The binder covered a patch of Coenzyme PQQ synthesis D from Bacteroides where two helices lie beside a strand and a short loop. Aliphatic and aromatic side chains made up the middle of this surface, with acidic and basic residues around its edge. The binder was a nanobody of 124 residues, numbered sequentially along its chain rather than by an antibody scheme. All structures and binding outcomes here came from computational prediction, and none was measured experimentally.

The target sequence, possibly a single domain of the protein: MFGKSNNKINILDVTPIRRSHISTYIMDDGRVRLGILRFKSKWVNKYFLPKKISPEIKVPLDVHGSEVWKLIDGNRTIRKIIIQLATHFENQVDYEERIVTYLYQLKKDQLIDFLSAR

The starting nanobody, which served as the first baseline: QVQLQESGGGLVQAGGSLRLSCAASGRTLGDYRIGWFRQAPGKEREFVATVRWSDGSTVYADFVKGRFTLSRDNAKNMVYLQMNSLKPEDTAVYYCGAGKLWYYSPRPSRYDYWGQGTQVTVSS

Modelled complex:
Amino acid sequence: MFGKSNNKINILDVTPIRRSHISTYIMDDGRVRLGILRFKSKWVNKYFLPKKISPEIKVPLDVHGSEVWKLIDGNRTIRKIIIQLATHFENQVDYEERIVTYLYQLKKDQLIDFLSAR
Amino acid sequence: QVQLQESGGGLVQAGGSLRLSCAASGRTLGDYRIGWFRQAPGKEREFVATVRWSDGSTVYADFVKGRFTLSRDNAKNMVYLQMNSLKPEDTAVYYCGAGKLWYYSPRPSRYDYWGQGTQVTVSS
């Protein structure tokens, strides 16, 4: 593909990574639930939230989103994630585009970042 | 592609109730979330509530505080927003939005299809 600054970067060669303030919980059924701190300051979450309010906002992922999330490790390109999930999606038509769309959605919601080509 | 049509808006006194409906047409909604958003003049579109079509699970904005209830009728492809204990601050155009999402998002830009909106006016 083309160079980095003035050429299009193929999105499949981007490496997604989880944002550091996102906690990952694996539920009994294998689905993922994300925990997002309500405030960036640990002191505010610990000392100033009402006791009834969790310091984390819970974001459950569905089955497909969970399987993709488990492969987001900062070391795996989107291309590799798609290849590794071919069996899970049974090579359904357009599953590759759907994964890319999902990752872009997660980035826009600040749950992940994209690392440049390695 | 999904087409959405809101109905049920109107004028109501503070403390009253309204039931909004969102009719969805098109293909199966299995991967979709259907959400209600509202927009007062001069403000950005604000999240109210969303339901995941596949299992009926719901998320509400904090300001709702149990006053609104979101439900779906799977057979009719309908989503309902029951709004109780209405306040003048609830006055807005209410929009139904649909997005293909594997997670909860309150952001309007995650929803790809929108209805035309229905006006809710709450008088004091």

Each candidate was compared with the baseline, the best design up to that point. Mutations always refer to the nanobody.

The first candidate carried W102V in CDR3. The tryptophan lay against target D62, H64, G65, F89, R98 and Y102, and its backbone formed a hydrogen bond with that of D62. The mutation was predicted to be severely damaging, and no reliable binding arrangement emerged. A short, branched valine probably could not span the surface covered by the flat indole ring.

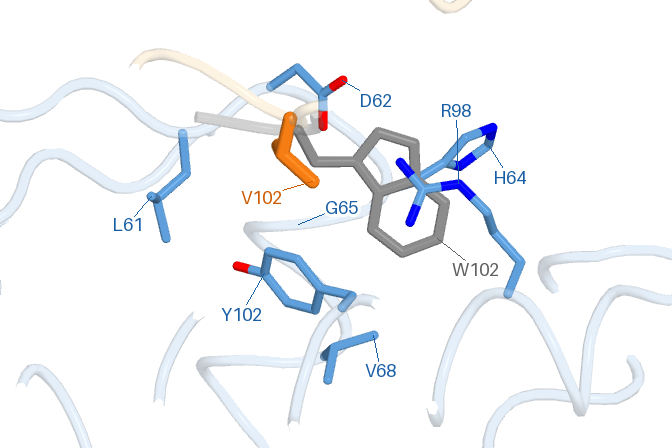
W102V overlaid on the baseline pose near target H64, R98 and Y102, with the old side chain gray, the new one orange and target residues blue. In every panel, a dashed line is a polar contact in that particular model; some don't hold up in repeat predictions, and the text doesn't count them.

Y103A and R110F came together, both in CDR3. The tyrosine touched target V59, L61, Y102, Q105, L106 and L111, and hydrogen-bonded to D109 and the Q105 backbone. The arginine rested on target Q105 and K108 and formed a salt bridge with D109. This candidate was predicted to bind far more weakly and could not be placed with confidence. Losing either the ring or the charge might have been responsible.

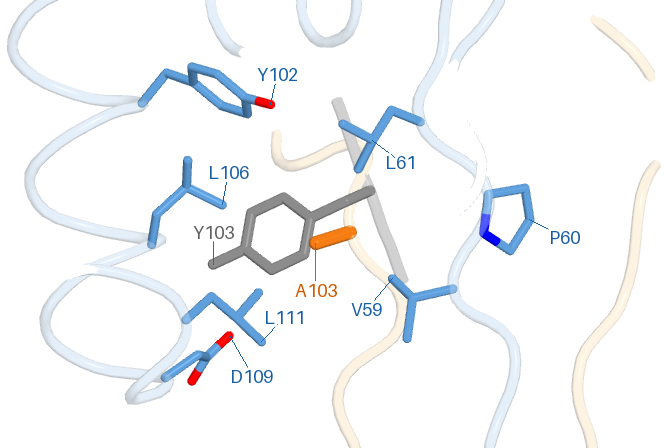
Y103A superimposed on the baseline pose among target L61, L106, D109 and L111.

Y103H changed only the tyrosine, with its nonpolar neighbors and its hydrogen bond to target D109. The prediction was again for much weaker binding, with the complex left uncertain. Histidine is aromatic, but it is shorter and more polar, so it probably could neither fill the same space nor reach the aspartate.

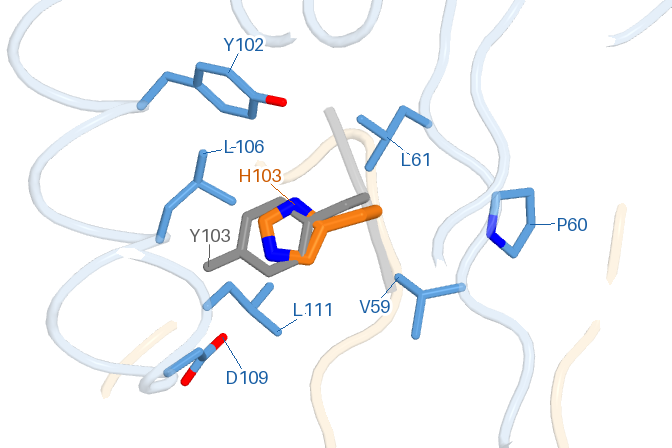
Y103H set on the baseline pose beside target L61, L106 and D109.

The next candidate combined W102S with R107K. The first mutation removed the indole from target H64, F89 and Y102, while the second replaced a CDR3 arginine that paired with target D109 and hydrogen-bonded to the K108 backbone. Together they were predicted to be highly damaging, and no dependable pose was found. Serine's small size was a plausible cause, although the lysine could have contributed.

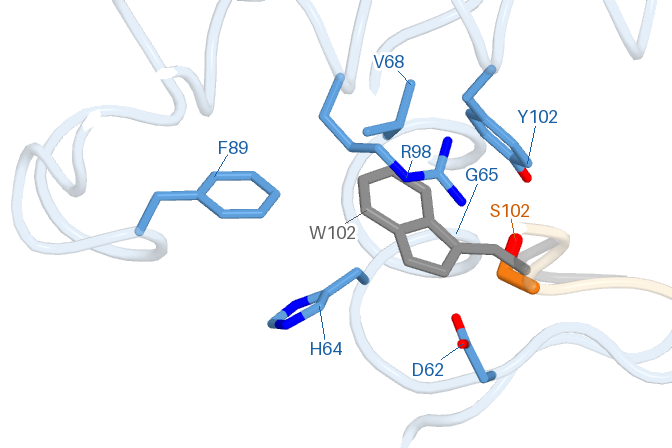
W102S overlaid on the baseline pose near target H64, F89, R98 and Y102.

R107N put a short, neutral amide in place of that same arginine, which lay against target D109. The candidate was predicted to bind more tightly and became the baseline. The salt bridge and the bond to the target's K108 backbone were gone, leaving a hydrogen bond from asparagine to D109. Since nanobody R110 already supplied a positive charge to this aspartate, a compact hydrogen-bond donor may have suited the site better than another long cation.

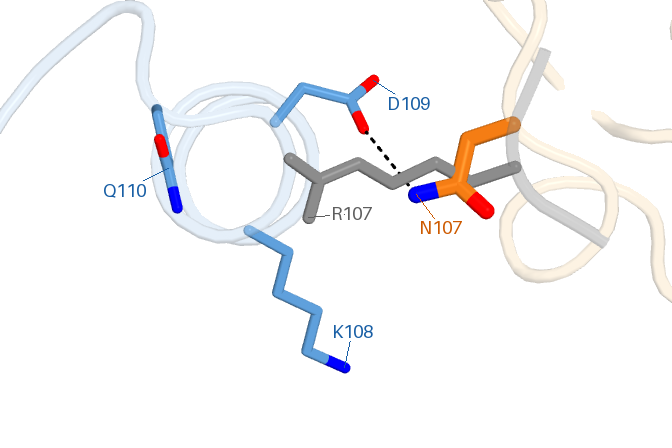
R107N beside target K108, D109 and Q110.

D31H in CDR1 was paired with W102F. The aspartate only grazed target R98, whereas the tryptophan kept its broad footprint, now including target I99. Binding was predicted to be far weaker, and the model settled on no trustworthy arrangement. Phenylalanine may have been too small a substitute for indole, but the loss of a negative charge near the target's R98 could not be ruled out.

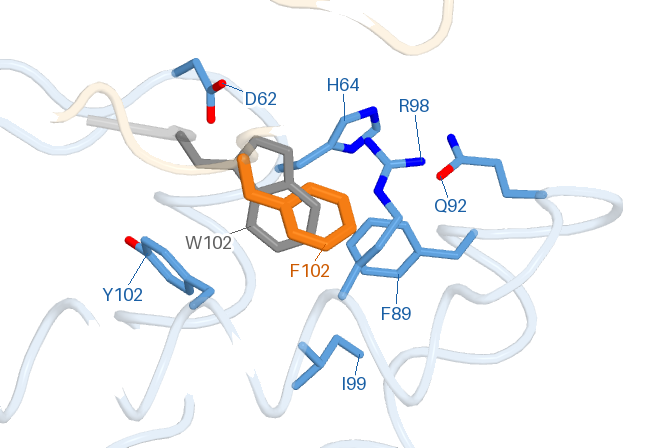
W102F with target H64, F89, R98, I99 and Y102.

Y103N replaced the ring that, in this baseline, sat among target L61, Y102, L106 and L111 and bonded to Q105 and D109. It was predicted to be very damaging, leaving the binder's position in doubt. An amide can form hydrogen bonds, but it presumably offered too little reach and too little nonpolar surface here.

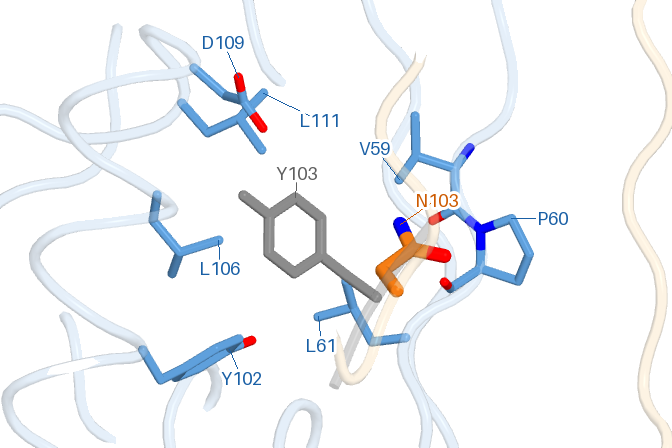
Y103N superimposed on the baseline pose among target L61, L106, D109 and L111.

Y103S and Y104V removed two adjacent CDR3 tyrosines. The first occupied the leucine-lined site just described. The second lay on target V59 and P60 and made a backbone hydrogen bond with P60. Much weaker binding was predicted, without a credible complex. The earlier substitutions at nanobody position 103 suggested that serine alone could explain this, so the role of valine stayed unresolved.

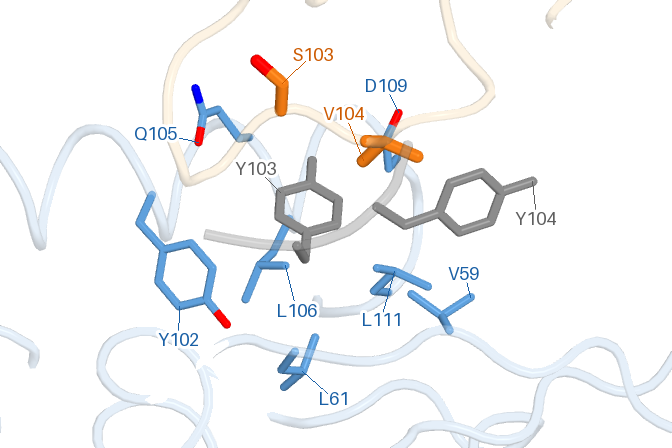
Y103S and Y104V overlaid on the baseline pose near target V59, L61, L106 and D109.

K100Q neutralized a CDR3 lysine that rested against the similarly charged target R98 and made backbone hydrogen bonds to R98 and Q105. The mutation was predicted to be tolerated, with essentially no change in binding, and the baseline kept its lysine. Glutamine preserved the packing on target R98 and the bond to Q105 but lost the bond to R98. Relief of charge repulsion may have offset that loss.

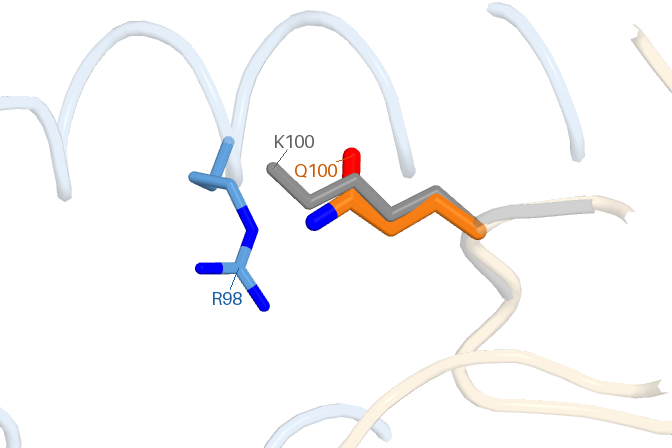
K100Q next to target R98.

Y104E arrived with N107L, altering the ring on target V59 and P60 and the amide that bonded to target D109. The pair was predicted to be strongly damaging, and its contacts could not be assigned reliably. Either change was chemically suspect, since glutamate brought a charge to a nonpolar surface and a leucine side chain cannot donate a hydrogen bond.

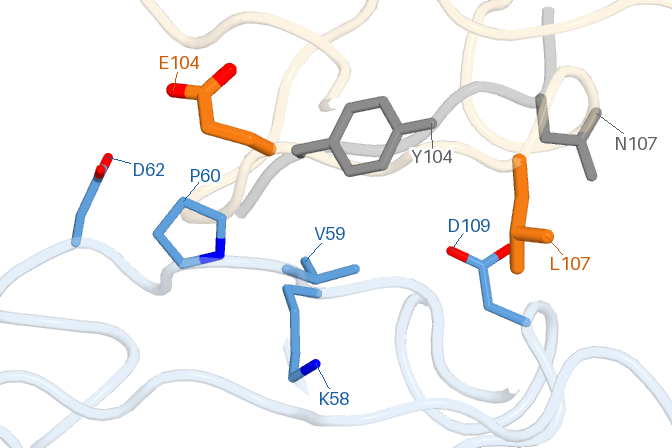
Y104E and N107L with target V59, P60 and D109.

N107K, on its own, exchanged the asparagine bonded to target D109 for a lysine. This candidate was predicted to bind much more weakly. The lysine packed against D109 and formed a salt bridge with it, yet nanobody L101 lost its contact with target Q105, and nanobody Y103 its contact with target L111. Accommodating the lysine may have shifted the loop. With both lysine and arginine faring worse than asparagine, an additional ion pair appeared to be no guarantee of improvement.

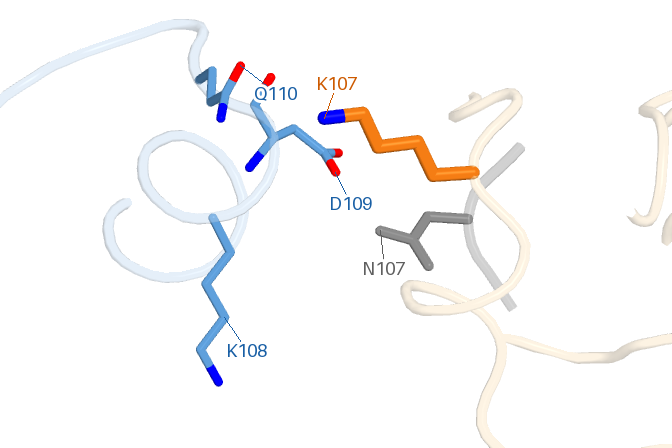
N107K beside target K108, D109 and Q110.

Y103S was then made without a second mutation, removing the ring from target L61, L106 and L111 and its hydroxyl from D109. The predicted damage was severe, and the pose was unreliable. Serine was thus sufficient for a large loss, probably because its hydroxyl sits too near the backbone to stand in for that of tyrosine.

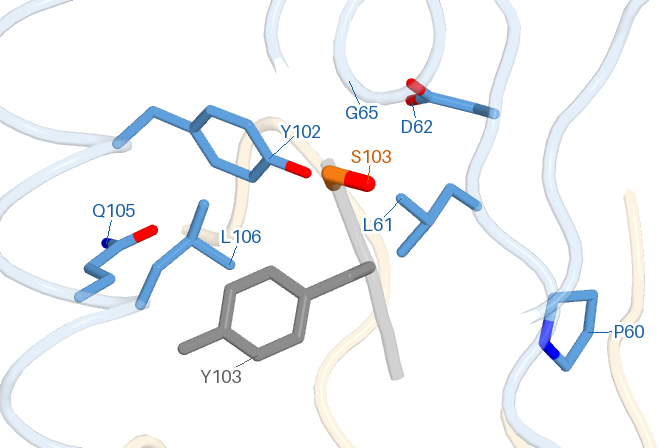
Y103S with target L61, Y102, Q105 and L106.

Y103T offered a hydroxyl and a methyl group in place of the same tyrosine contacts with the target's leucines and D109. It too was predicted to bind far more weakly, with no convincing placement. One extra methyl presumably recovered little of the packing that a ring supplied.

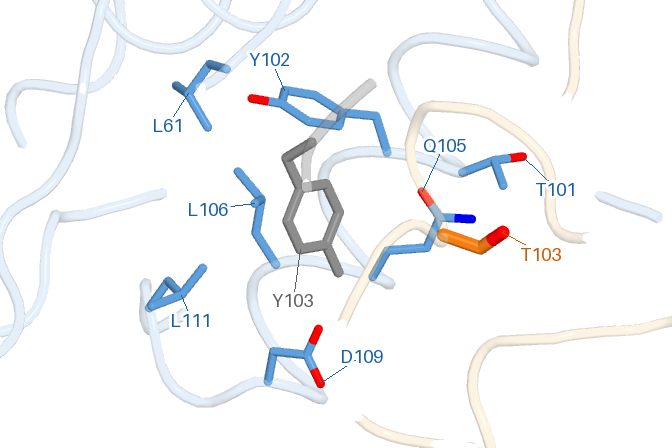
Y103T set on the baseline pose among target L61, Y102, L106 and D109.

R33K in CDR1 and D55E in CDR2 each preserved a charge. The arginine had only brushed target P60, and the aspartate had formed a salt bridge with target R31. The combination was predicted to be advantageous, and both mutations entered the baseline. The lysine gained a salt bridge with target D62. The glutamate kept the bridge to R31, although it came near the negative charge of target D62, and nanobody Y104 lost its packing on target V59. The new ion pair may have outweighed these costs, but neither mutation was tested alone.

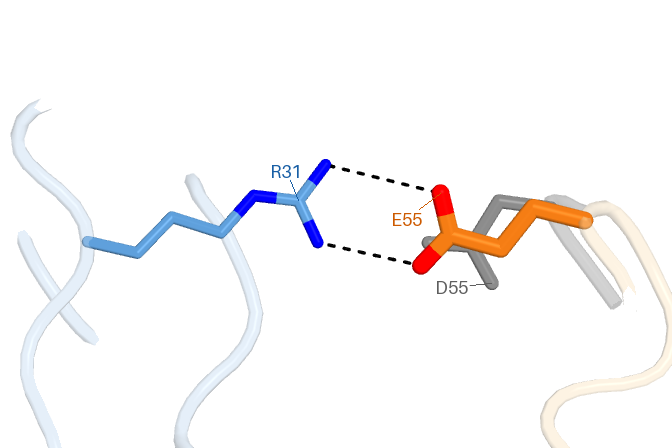
D55E next to target R31.

R52N removed a CDR2 arginine that packed and paired with target D62 while lying close to the positively charged target R31. Tighter binding was predicted, and the mutation was carried forward. Asparagine made only slight contact with target D62, while nanobody W102 gained packing against that residue. With nanobody K33 available to pair with the aspartate, the arginine may have cost more in repulsion and crowding than it returned.

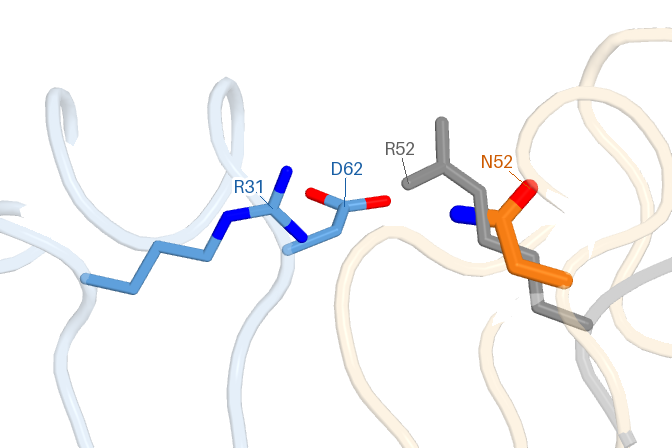
R52N with target R31 and D62.

L101Y and W102K changed neighboring CDR3 residues. The leucine lightly touched target D62, R98 and Q105, and the tryptophan covered the patch around target H64, F89, I99 and Y102. This candidate was predicted to bind far more weakly and yielded no well-defined complex. Trading the indole for a positive charge near target R98 was a likely cause, though the added tyrosine was not assessed separately.

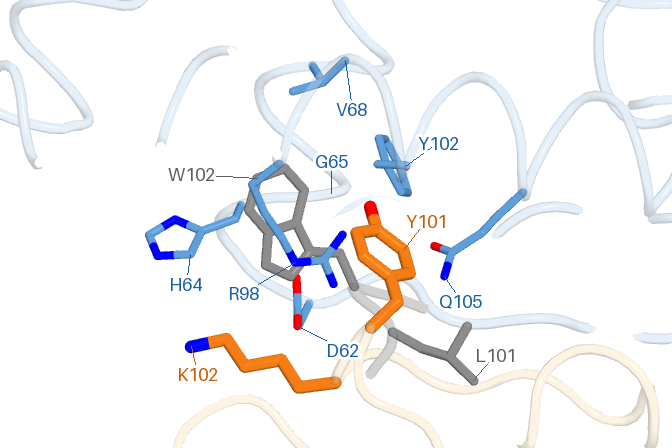
W102K and L101Y overlaid on the baseline pose near target D62, H64, R98 and Q105.

R110K kept the charge of the arginine that lay across target Q105 and K108 and paired with D109. The mutation was predicted to be very damaging. Lysine retained the salt bridge and added a hydrogen bond to the target's Q105 backbone, but it no longer packed on K108, and nanobody Y103 lost contact with target L111. The broad guanidinium group may have helped seat the loop, although these modest changes did not fully explain so large a loss.

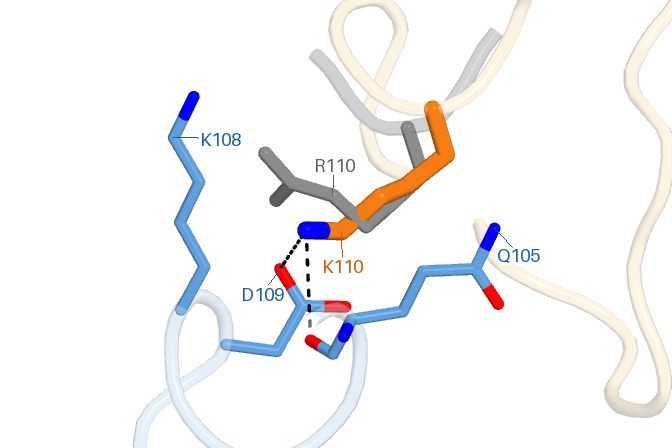
R110K beside target Q105, K108 and D109.

The best design overall carried R33K, R52N, D55E and R107N. It was predicted to bind far more tightly than the starting nanobody, and its interface was modelled with confidence.

Its sequence was: QVQLQESGGGLVQAGGSLRLSCAASGRTLGDYKIGWFRQAPGKEREFVATVNWSEGSTVYADFVKGRFTLSRDNAKNMVYLQMNSLKPEDTAVYYCGAGKLWYYSPNPSRYDYWGQGTQVTVSS

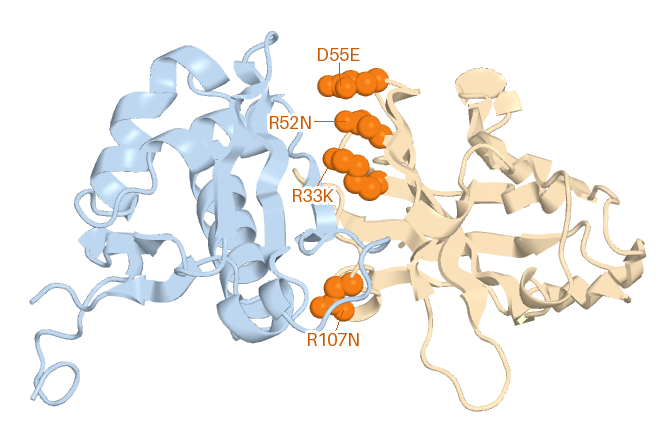
The final complex, with the target pale blue, the nanobody pale orange and the side chains that differ from the start as orange spheres.

For this target, the predictions favored an interface built on two large aromatic residues of CDR3. Nanobody W102 spread across target H64, G65, F89, R98, I99 and Y102, while nanobody Y103 packed among target L61, L106 and L111 and reached D109 with its hydroxyl. Every candidate that replaced either one fared far worse, so smaller residues were best avoided there. Nanobody Y104 lay on target P60, though its importance was never isolated, and position 100 accepted lysine or glutamine.

Around this core, the predictions favored particular side chains over the greatest possible number of salt bridges. Target D109 was best served by nanobody R110 with the neutral donors S105 and N107, and lysine was unfavorable at both 107 and 110. Near target D62 and R31, the preferred arrangement was nanobody K33 and E55, each with an oppositely charged partner, and a small, neutral N52 in place of an arginine close to the target's own positive charge.